The surface this antibody Fv covers centres on a helix bearing exposed aromatic side chains, flanked by polar loops and the target's N-terminal segment. The target is a restriction endonuclease type IV Mrr domain-containing protein from Hyphomicrobiales.

Target sequence: MPQEVVRRWGLDARASFRLIGEQIDGSFEHRGTVYLIEAKWTNARTDAASLRSFQEKAGDGFEGTRGLFVSYSGFTVEGLHAFNAKRVILMDGMDVFHALWRRISLDEVIAAKFRRGTEERRPLIQVSELFPQ

Starting Fv: VH: QVQLVQSGAEVKKPGESLKISCKGSGYTFTDYYMGWVRQKPGKGLEWVGIIDPRNSEARYSPSFQGLVTFSADKSSSTAYLQWSSLQASDTAIYYCARFRESGPIFILDVWGQGTTVTVSS VL: QSVLTQPPSASGTPGQRVTISCSGGSSNLRHLDINWYQQLPATAPKLLIYNNNERSSGVSDRFSGSKSGTSASLAISGLQSVDEADYFCAAFDLFKIRVLFGGGTKLTVL

Here is the predicted structure of the unmutated complex.
Amino acid sequence: MPQEVVRRWGLDARASFRLIGEQIDGSFEHRGTVYLIEAKWTNARTDAASLRSFQEKAGDGFEGTRGLFVSYSGFTVEGLHAFNAKRVILMDGMDVFHALWRRISLDEVIAAKFRRGTEERRPLIQVSELFPQ
Amino acid sequence: QVQLVQSGAEVKKPGESLKISCKGSGYTFTDYYMGWVRQKPGKGLEWVGIIDPRNSEARYSPSFQGLVTFSADKSSSTAYLQWSSLQASDTAIYYCARFRESGPIFILDVWGQGTTVTVSS
Amino acid sequence: QSVLTQPPSASGTPGQRVTISCSGGSSNLRHLDINWYQQLPATAPKLLIYNNNERSSGVSDRFSGSKSGTSASLAISGLQSVDEADYFCAAFDLFKIRVLFGGGTKLTVL
Repeated sequence: MPQEVVRRWGLDARASFRLIGEQIDGSFEHRGTVYLIEAKWTNARTDAASLRSFQEKAGDGFEGTRGLFVSYSGFTVEGLHAFNAKRVILMDGMDVFHALWRRISLDEVIAAKFRRGTEERRPLIQVSELFPQ
Repeated sequence: QVQLVQSGAEVKKPGESLKISCKGSGYTFTDYYMGWVRQKPGKGLEWVGIIDPRNSEARYSPSFQGLVTFSADKSSSTAYLQWSSLQASDTAIYYCARFRESGPIFILDVWGQGTTVTVSS
Repeated sequence: QSVLTQPPSASGTPGQRVTISCSGGSSNLRHLDINWYQQLPATAPKLLIYNNNERSSGVSDRFSGSKSGTSASLAISGLQSVDEADYFCAAFDLFKIRVLFGGGTKLTVL
């Protein structure tokens, strides 16, 4: 599952990744911007503590470093409520499904989520809303 | 109340075409994908594929690719499953089921009653 | 064929607790959320359990689901003759965009 994310979005050629159990940690470069990525493929929703930890890592990066957090099972309501990082976008399993269904590239998803998510203060603005049919 | 009502049983001969229907009511038809599931006599459930009713884009299970066609008419809230040339091995009950994608949840939450298709010479 | 394996049959007497297993074989179910469908004789399947252990609306609390790393289980407590049905586990393969069904278990109430 996590390896297929890397392959389907072409990250294996542009990135450094470490698989830790059911999680991918890594980074990639996209259009001059470094992204920290964390992807969790578990049946548990990602909680506030995990998001705060990821926010801290992204904040410790070089100026302009961004973050992408992918959680297959999504996020707790409390985690989303407490989340306020402007340089981090979130994806859940539904976002992955819609991107695969619509054949939307990761860079298109990233660009749309940062633009609309920042303007509307919605870090988990869904792919289905960003790319209506 | 959410409901999927399928067209009636069909008795066909090999080589004939067929189009069966699944009408949704009690919900916004275009808000959900529609799945199709086959059940041969005395056998289990088999995934046929899924259609997006907004634009009729579909994904087929490999064993059905090129053998069936899905379509949808959003103005009548109806999804269709179609064969151009039936075979005896297509004899089965065909279910439509509403596909729900919500967070980590990807389920078939409402099912039609099924359409029995019998293909014999 | 199916990634999900179920015993072809199970049985119990009224009032008994029975369990039906669903195994990934050599595959780990950790990344798959398991759903359960009930198919009463000559009827369409009905969703019983989703997300491993969540009951669908209107489903009796006699039905429960659980999952460990390599298998999942549907449990039926207080078995009744009306529970006689086929039970299918299922999961969604996100990257192939398809539903995986177990082979089904025919439950007989003796």

All structures and binding outcomes here are computed predictions, not measurements. Binder residues are marked HC (heavy chain) or LC (light chain), and unmarked residues belong to the target. Numbering runs sequentially along each chain. Each step alters the parent, meaning the best design so far.

## Step 1: HC 59, 101, 102 and LC 94

True or false: HC R59M + HC E101N + HC S102T + LC L94H strengthens binding. False; predicted binding gets far weaker, and the parent stays.

In the parent, HC Arg59 hydrogen-bonds to the Trp101 backbone, HC Glu101 bonds to His98, and HC Ser102 grazes Met94. LC Leu94 lies against Tyr72, Val96 and Phe97. The variant cannot be placed reliably, so its contacts are unknown, but methionine cannot supply arginine's side-chain hydrogen bond, which may contribute.

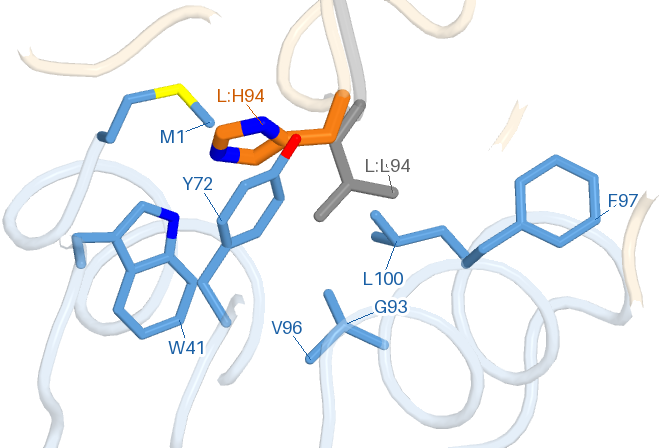
LC L94H laid onto the parent's pose, with the old side chain gray, the new one orange, and target residues including Tyr72, Val96 and Phe97 blue. Each close-up shows one of several predicted models, with close polar atoms joined by dashes; the description keeps to bonds found in a majority of the models.

## Step 2: HC 57 and LC 95

Can you tell whether HC E57D + LC F95V improves affinity? No, predicted affinity is about steady, and neither substitution is kept.

HC Asp57 retains the salt bridge to Arg103 but no longer reaches Trp101. LC Val95, in CDR-L3, keeps Met1, Glu4 and a backbone hydrogen bond to Arg8, while giving up Val5, Trp41, Val96 and Leu100. The phenylalanine's broad contact seems dispensable, although a new bond from HC Arg54 to Gln133 may compensate.

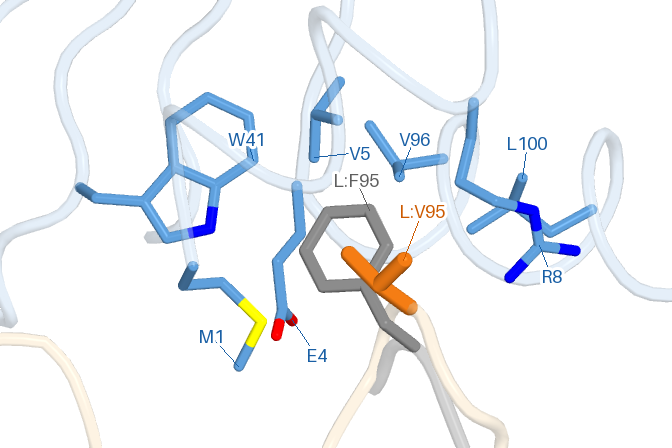
LC F95V beside Met1, Glu4, Val5, Arg8 and Trp41.

## Step 3: CDR-H2 and LC 94

What is your best estimate: does HC R54S + HC N55P + HC R59K + LC L94F strengthen, weaken or preserve binding? It weakens it greatly, by this prediction, so the parent stands.

The original HC Arg54 and HC Asn55 meet Gln133, and HC Arg59 holds Trp101. No dependable complex emerges for the variant. Proline might distort CDR-H2, or LC Phe94 might crowd Tyr72 and Phe97, but the effects cannot be separated.

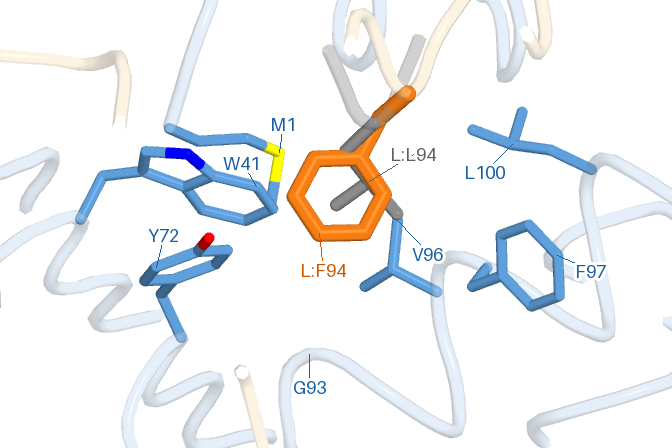
LC L94F near Tyr72, Val96 and Phe97.

## Step 4: HC 33 and 59

True or false: HC Y33H + HC R59F strengthens binding. False; modelled binding gets weaker, and the pair is dropped.

HC His33, in CDR-H1, still touches Phe97 and Trp101 but loses His98. HC Phe59 rests on Trp101 without arginine's hydrogen bond, and the salt bridge from HC Glu57 to Arg103 disappears. Removing a positive charge near Arg103 apparently does not repay these losses.

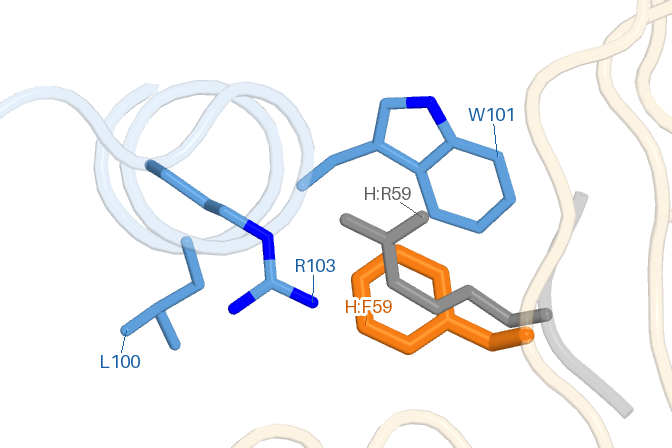
HC R59F with Leu100, Trp101 and Arg103.

## Step 5: HC 33, 52, 55 and LC 95

Would you say HC Y33F + HC D52Y + HC N55D + LC F95V improves affinity? No, computed affinity is essentially steady, and the parent is retained.

HC Phe33 keeps tyrosine's contacts with Phe97, His98 and Trp101, suggesting that the hydroxyl is unnecessary. HC Tyr52 meets Trp101 as aspartate does, and HC Asp55 bonds to Trp101 instead of Gln133. LC Val95 touches only Met1 and Glu4, while LC Ile97 gains Phe97. Gains and losses may cancel.

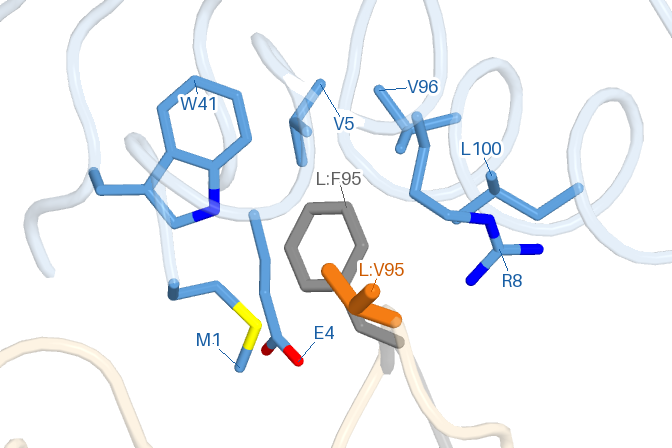
LC F95V with Met1, Glu4, Val96 and Leu100.

## Step 6: LC 92 and 95

Do you expect LC F92L + LC F95D to strengthen, weaken or preserve binding? It weakens it sharply, by this prediction, and is discarded.

LC Phe92 normally touches Phe97, and LC Phe95 covers a largely hydrophobic patch beside Glu4. The variant's placement is uncertain. Plausibly, aspartate is costly to bury next to another acid, while leucine covers Phe97 less well.

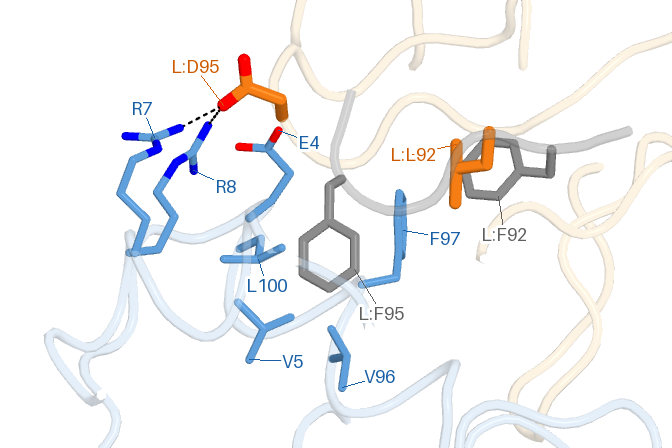
LC F92L + LC F95D near Glu4, Arg8, Phe97 and Leu100.

## Step 7: HC 99 and LC 92

True or false: HC F99V + LC F92I strengthens binding. False; predicted binding gets weaker, leaving the parent in place.

Both original rings press against Phe97, and neither smaller replacement keeps a steady hold on the target. HC Glu101 also loses Phe97, and HC Pro104 loses Ser73. A new salt bridge from LC Lys96 to Glu4 seems insufficient to offset the looser packing around the central helix.

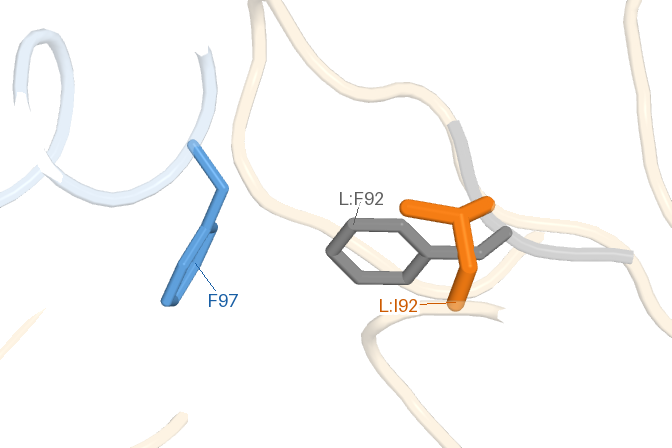
LC F92I beside Phe97.

## Step 8: HC 52 and 104

Could you say whether HC D52Y + HC P104V improves affinity? Yes, predicted affinity improves, and this variant becomes the parent.

HC Tyr52 keeps Trp101 and also reaches Gln133. In CDR-H3, HC Val104 trades proline's contact with Ser73 for Tyr72, Gly93 and Met94, perhaps because the freer backbone lets a compact side chain settle at the start of the helix. HC D52Y also appears in the neutral step 5, but neither substitution is tested alone.

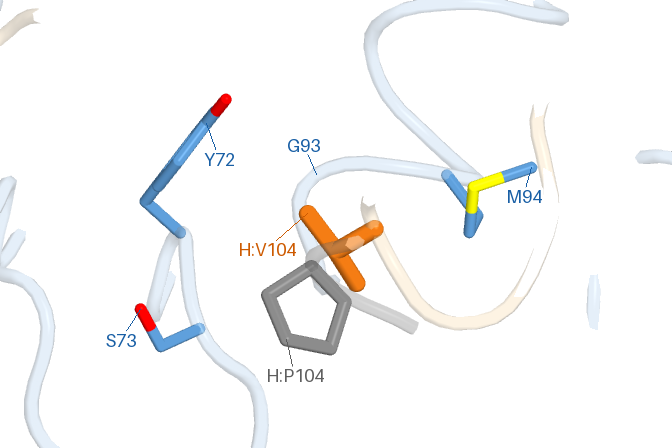
HC P104V with Tyr72, Ser73, Gly93 and Met94.

## Step 9: LC 33 and 94

By your estimate, does LC D33K + LC L94T strengthen, weaken or preserve binding? It strengthens it in the model, and both substitutions carry forward.

LC Asp33, in CDR-L1, only brushes Asn43 and Tyr72, whereas the longer lysine hydrogen-bonds to Ser73. LC Thr94 gives up Trp41 and Val96 but stays against Tyr72 and Phe97, adding a hydrogen bond to Tyr72. LC Asn52 gains a bond to Asn43, and HC Val104 reaches Ser73. Together, the pair seems to suit these polar loops better.

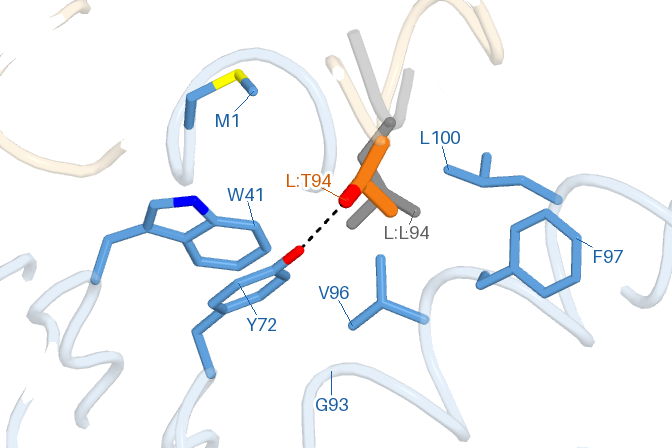
LC L94T among Trp41, Tyr72, Val96 and Phe97.

## Step 10: HC 33, 57, 106 and LC 95

True or false: HC Y33F + HC E57D + HC F106L + LC F95V strengthens binding. True, predicted binding improves, and all four enter the parent.

HC Phe33 keeps Phe97 and Trp101, while HC Asp57 keeps Trp101 but loses the Arg103 salt bridge. HC Leu106 holds Phe97 and releases Met94. LC Val95 withdraws from the wider hydrophobic patch to Pro2, Glu4 and Val5.

CDR-H3 sheds some contact with Phe97 and Tyr72, but HC Glu101 bonds to His98, and HC Val104 touches Asp92 and forms a backbone-to-backbone hydrogen bond with Met94. The smaller leucine may let this loop reseat. The other three substitutions appear in neutral steps, though on a different parent, so the credit remains shared.

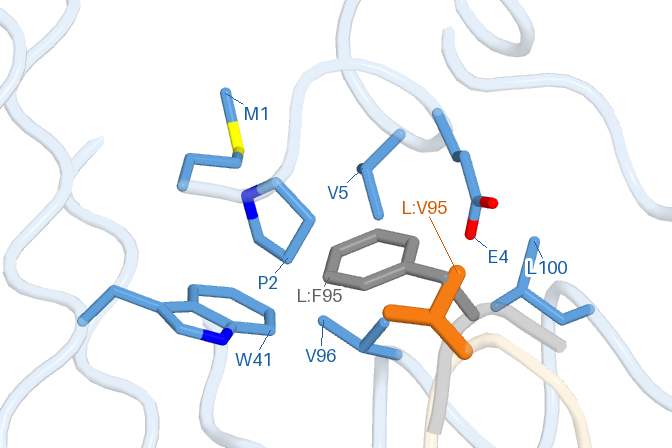
LC F95V near Pro2, Glu4, Val5 and Trp41.

## Step 11: HC 50, 104 and CDR-L1

Can you tell whether HC I50V + HC V104A + LC R30H + LC K33S improves affinity? No, computed affinity drops, and the parent stays.

HC Val50 still touches Trp101, but HC Ala104 keeps only Ser73, losing Asp92, Gly93 and the Met94 backbone bond. LC His30 remains against Glu22 without arginine's salt bridge, and LC Ser33 bonds to Asn43 but no longer to Ser73. Shorter side chains probably sacrifice useful reach.

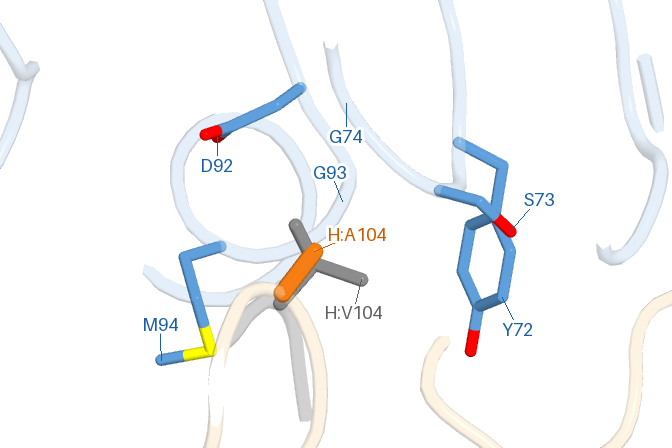
HC V104A with Ser73, Asp92, Gly93 and Met94.

## Step 12: HC 33 and LC 33, 94, 95

Would you expect HC F33Y + LC K33D + LC T94L + LC V95F to strengthen, weaken or preserve binding? It weakens it greatly, by this prediction, so these reversions are not kept.

HC Tyr33 adds a bond to Gln133, and LC Phe95 regains Met1, Trp41 and Arg8. However, LC Asp33 bonds to Tyr72 in place of Ser73, and LC Leu94 cannot make threonine's bond to Tyr72. The bonds from HC Glu101 to His98 and LC His31 to Trp41 also vanish. Extra bulk appears a poor exchange for this polar network.

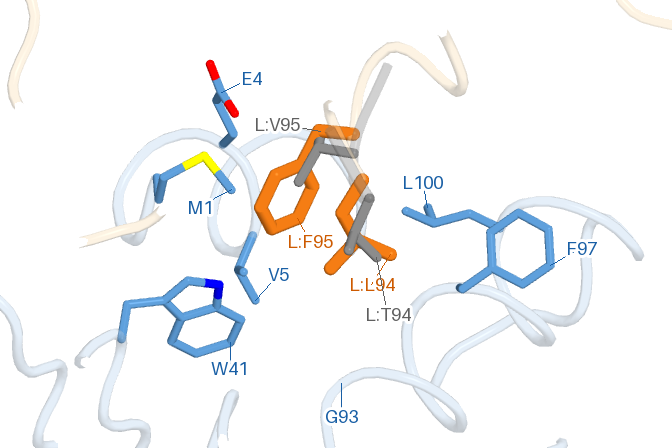
LC T94L + LC V95F near Met1, Glu4, Trp41 and Phe97.

## Step 13: HC 54, 104 and LC 32, 97

True or false: HC R54S + HC V104I + LC L32N + LC I97L strengthens binding. False; predicted binding gets much weaker, and the variant is set aside.

In the parent, HC Arg54 hardly reaches Gln133, HC Val104 nestles against Gly93, the LC Leu32 backbone bonds to Asn43, and LC Ile97 meets Phe97, Leu100 and Trp101. Even conservative changes might upset such close fits, but without a trustworthy complex the cause is unresolved.

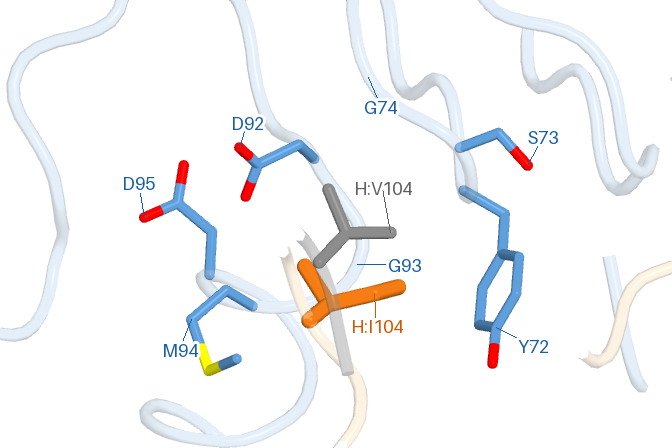
HC V104I laid onto the parent's pose, near Ser73, Asp92, Gly93 and Met94.

## Step 14: HC 33, 57, 103 and LC 31

Would you say HC F33W + HC D57Q + HC G103M + LC H31A improves affinity? No, predicted affinity drops steeply, and the parent is unchanged.

The variant finds no convincing binding position. Alanine removes the LC His31 ring that engages Trp41, Thr42 and Tyr72. Larger residues could also crowd HC Phe33's place against Phe97, HC Asp57's against Trp101, or HC Gly103's beside Met94.

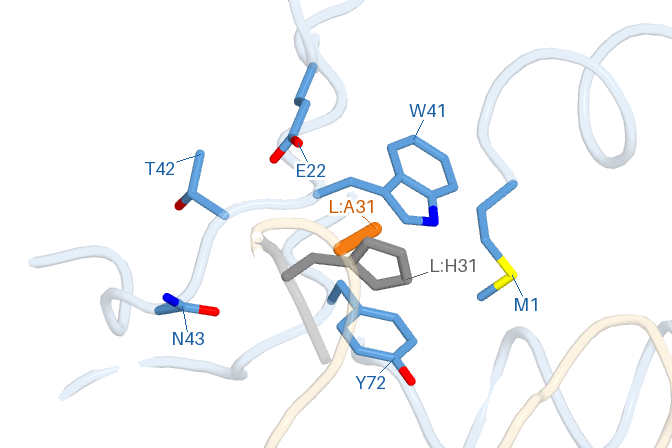
LC H31A with Trp41, Thr42, Asn43 and Tyr72.

## Step 15: HC 52, 54, 106 and LC 32

What is your estimate: does HC Y52F + HC R54S + HC L106R + LC L32G strengthen, weaken or preserve binding? It weakens it greatly in the model, and nothing carries forward.

The new contacts are too uncertain to read. HC Arg106 would put a charge where leucine meets Phe97, and LC Gly32 could loosen the backbone that binds Asn43. The CDR-H2 substitutions trim polar groups near Gln133. HC R54S accompanies large predicted losses in steps 3 and 13 too, but is never isolated.

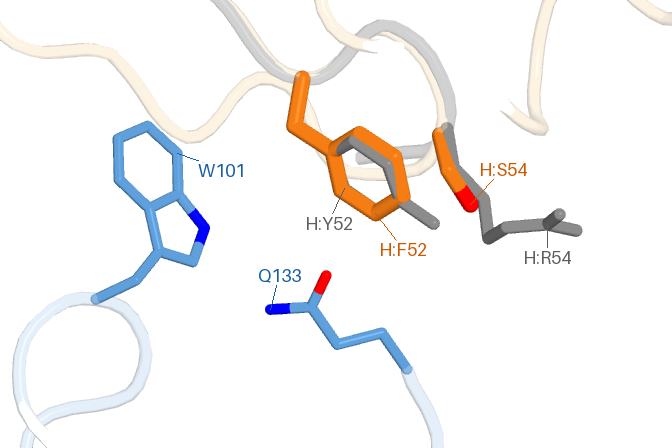
HC Y52F + HC R54S laid onto the parent's pose, beside Trp101 and Gln133.

## What the predictions favor

The best design comes from step 10 and is predicted to bind far better than the start. It carries HC Y33F + HC D52Y + HC E57D + HC P104V + HC F106L + LC D33K + LC L94T + LC F95V.

Final Fv: VH: QVQLVQSGAEVKKPGESLKISCKGSGYTFTDYFMGWVRQKPGKGLEWVGIIYPRNSDARYSPSFQGLVTFSADKSSSTAYLQWSSLQASDTAIYYCARFRESGVILILDVWGQGTTVTVSS VL: QSVLTQPPSASGTPGQRVTISCSGGSSNLRHLKINWYQQLPATAPKLLIYNNNERSSGVSDRFSGSKSGTSASLAISGLQSVDEADYFCAAFDTVKIRVLFGGGTKLTVL

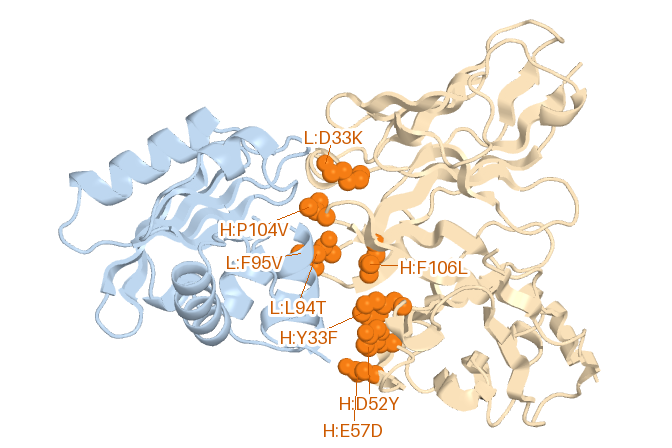
The final complex, with the target pale blue, the binder pale orange, and side chains that differ from the start as orange spheres.

The predictions favor aromatic and aliphatic cover over Phe97 and Trp101, supplied by HC Phe33, HC Ile50, HC Tyr52, HC Leu106, LC Phe92 and LC Ile97. Along that helix, they favor hydrogen bonds from HC Arg59 and HC Glu101, with a compact valine at HC 104 beside Gly93 and Met94.

At the neighbouring loops, they favor polar partners of suitable reach: LC Arg30 for Glu22, LC His31 for Trp41, LC Lys33 for Asn43 and Ser73, and LC Thr94 for Tyr72. Valine suffices at LC 95.

Because substitutions come in groups, the cautions are inferences. The predictions argue against new charges at HC 106 or LC 95, rings at LC 94, replacing HC Arg59, shrinking HC Phe99 and LC Phe92 together, and shortening the CDR-L1 side chains that reach the target's polar loops.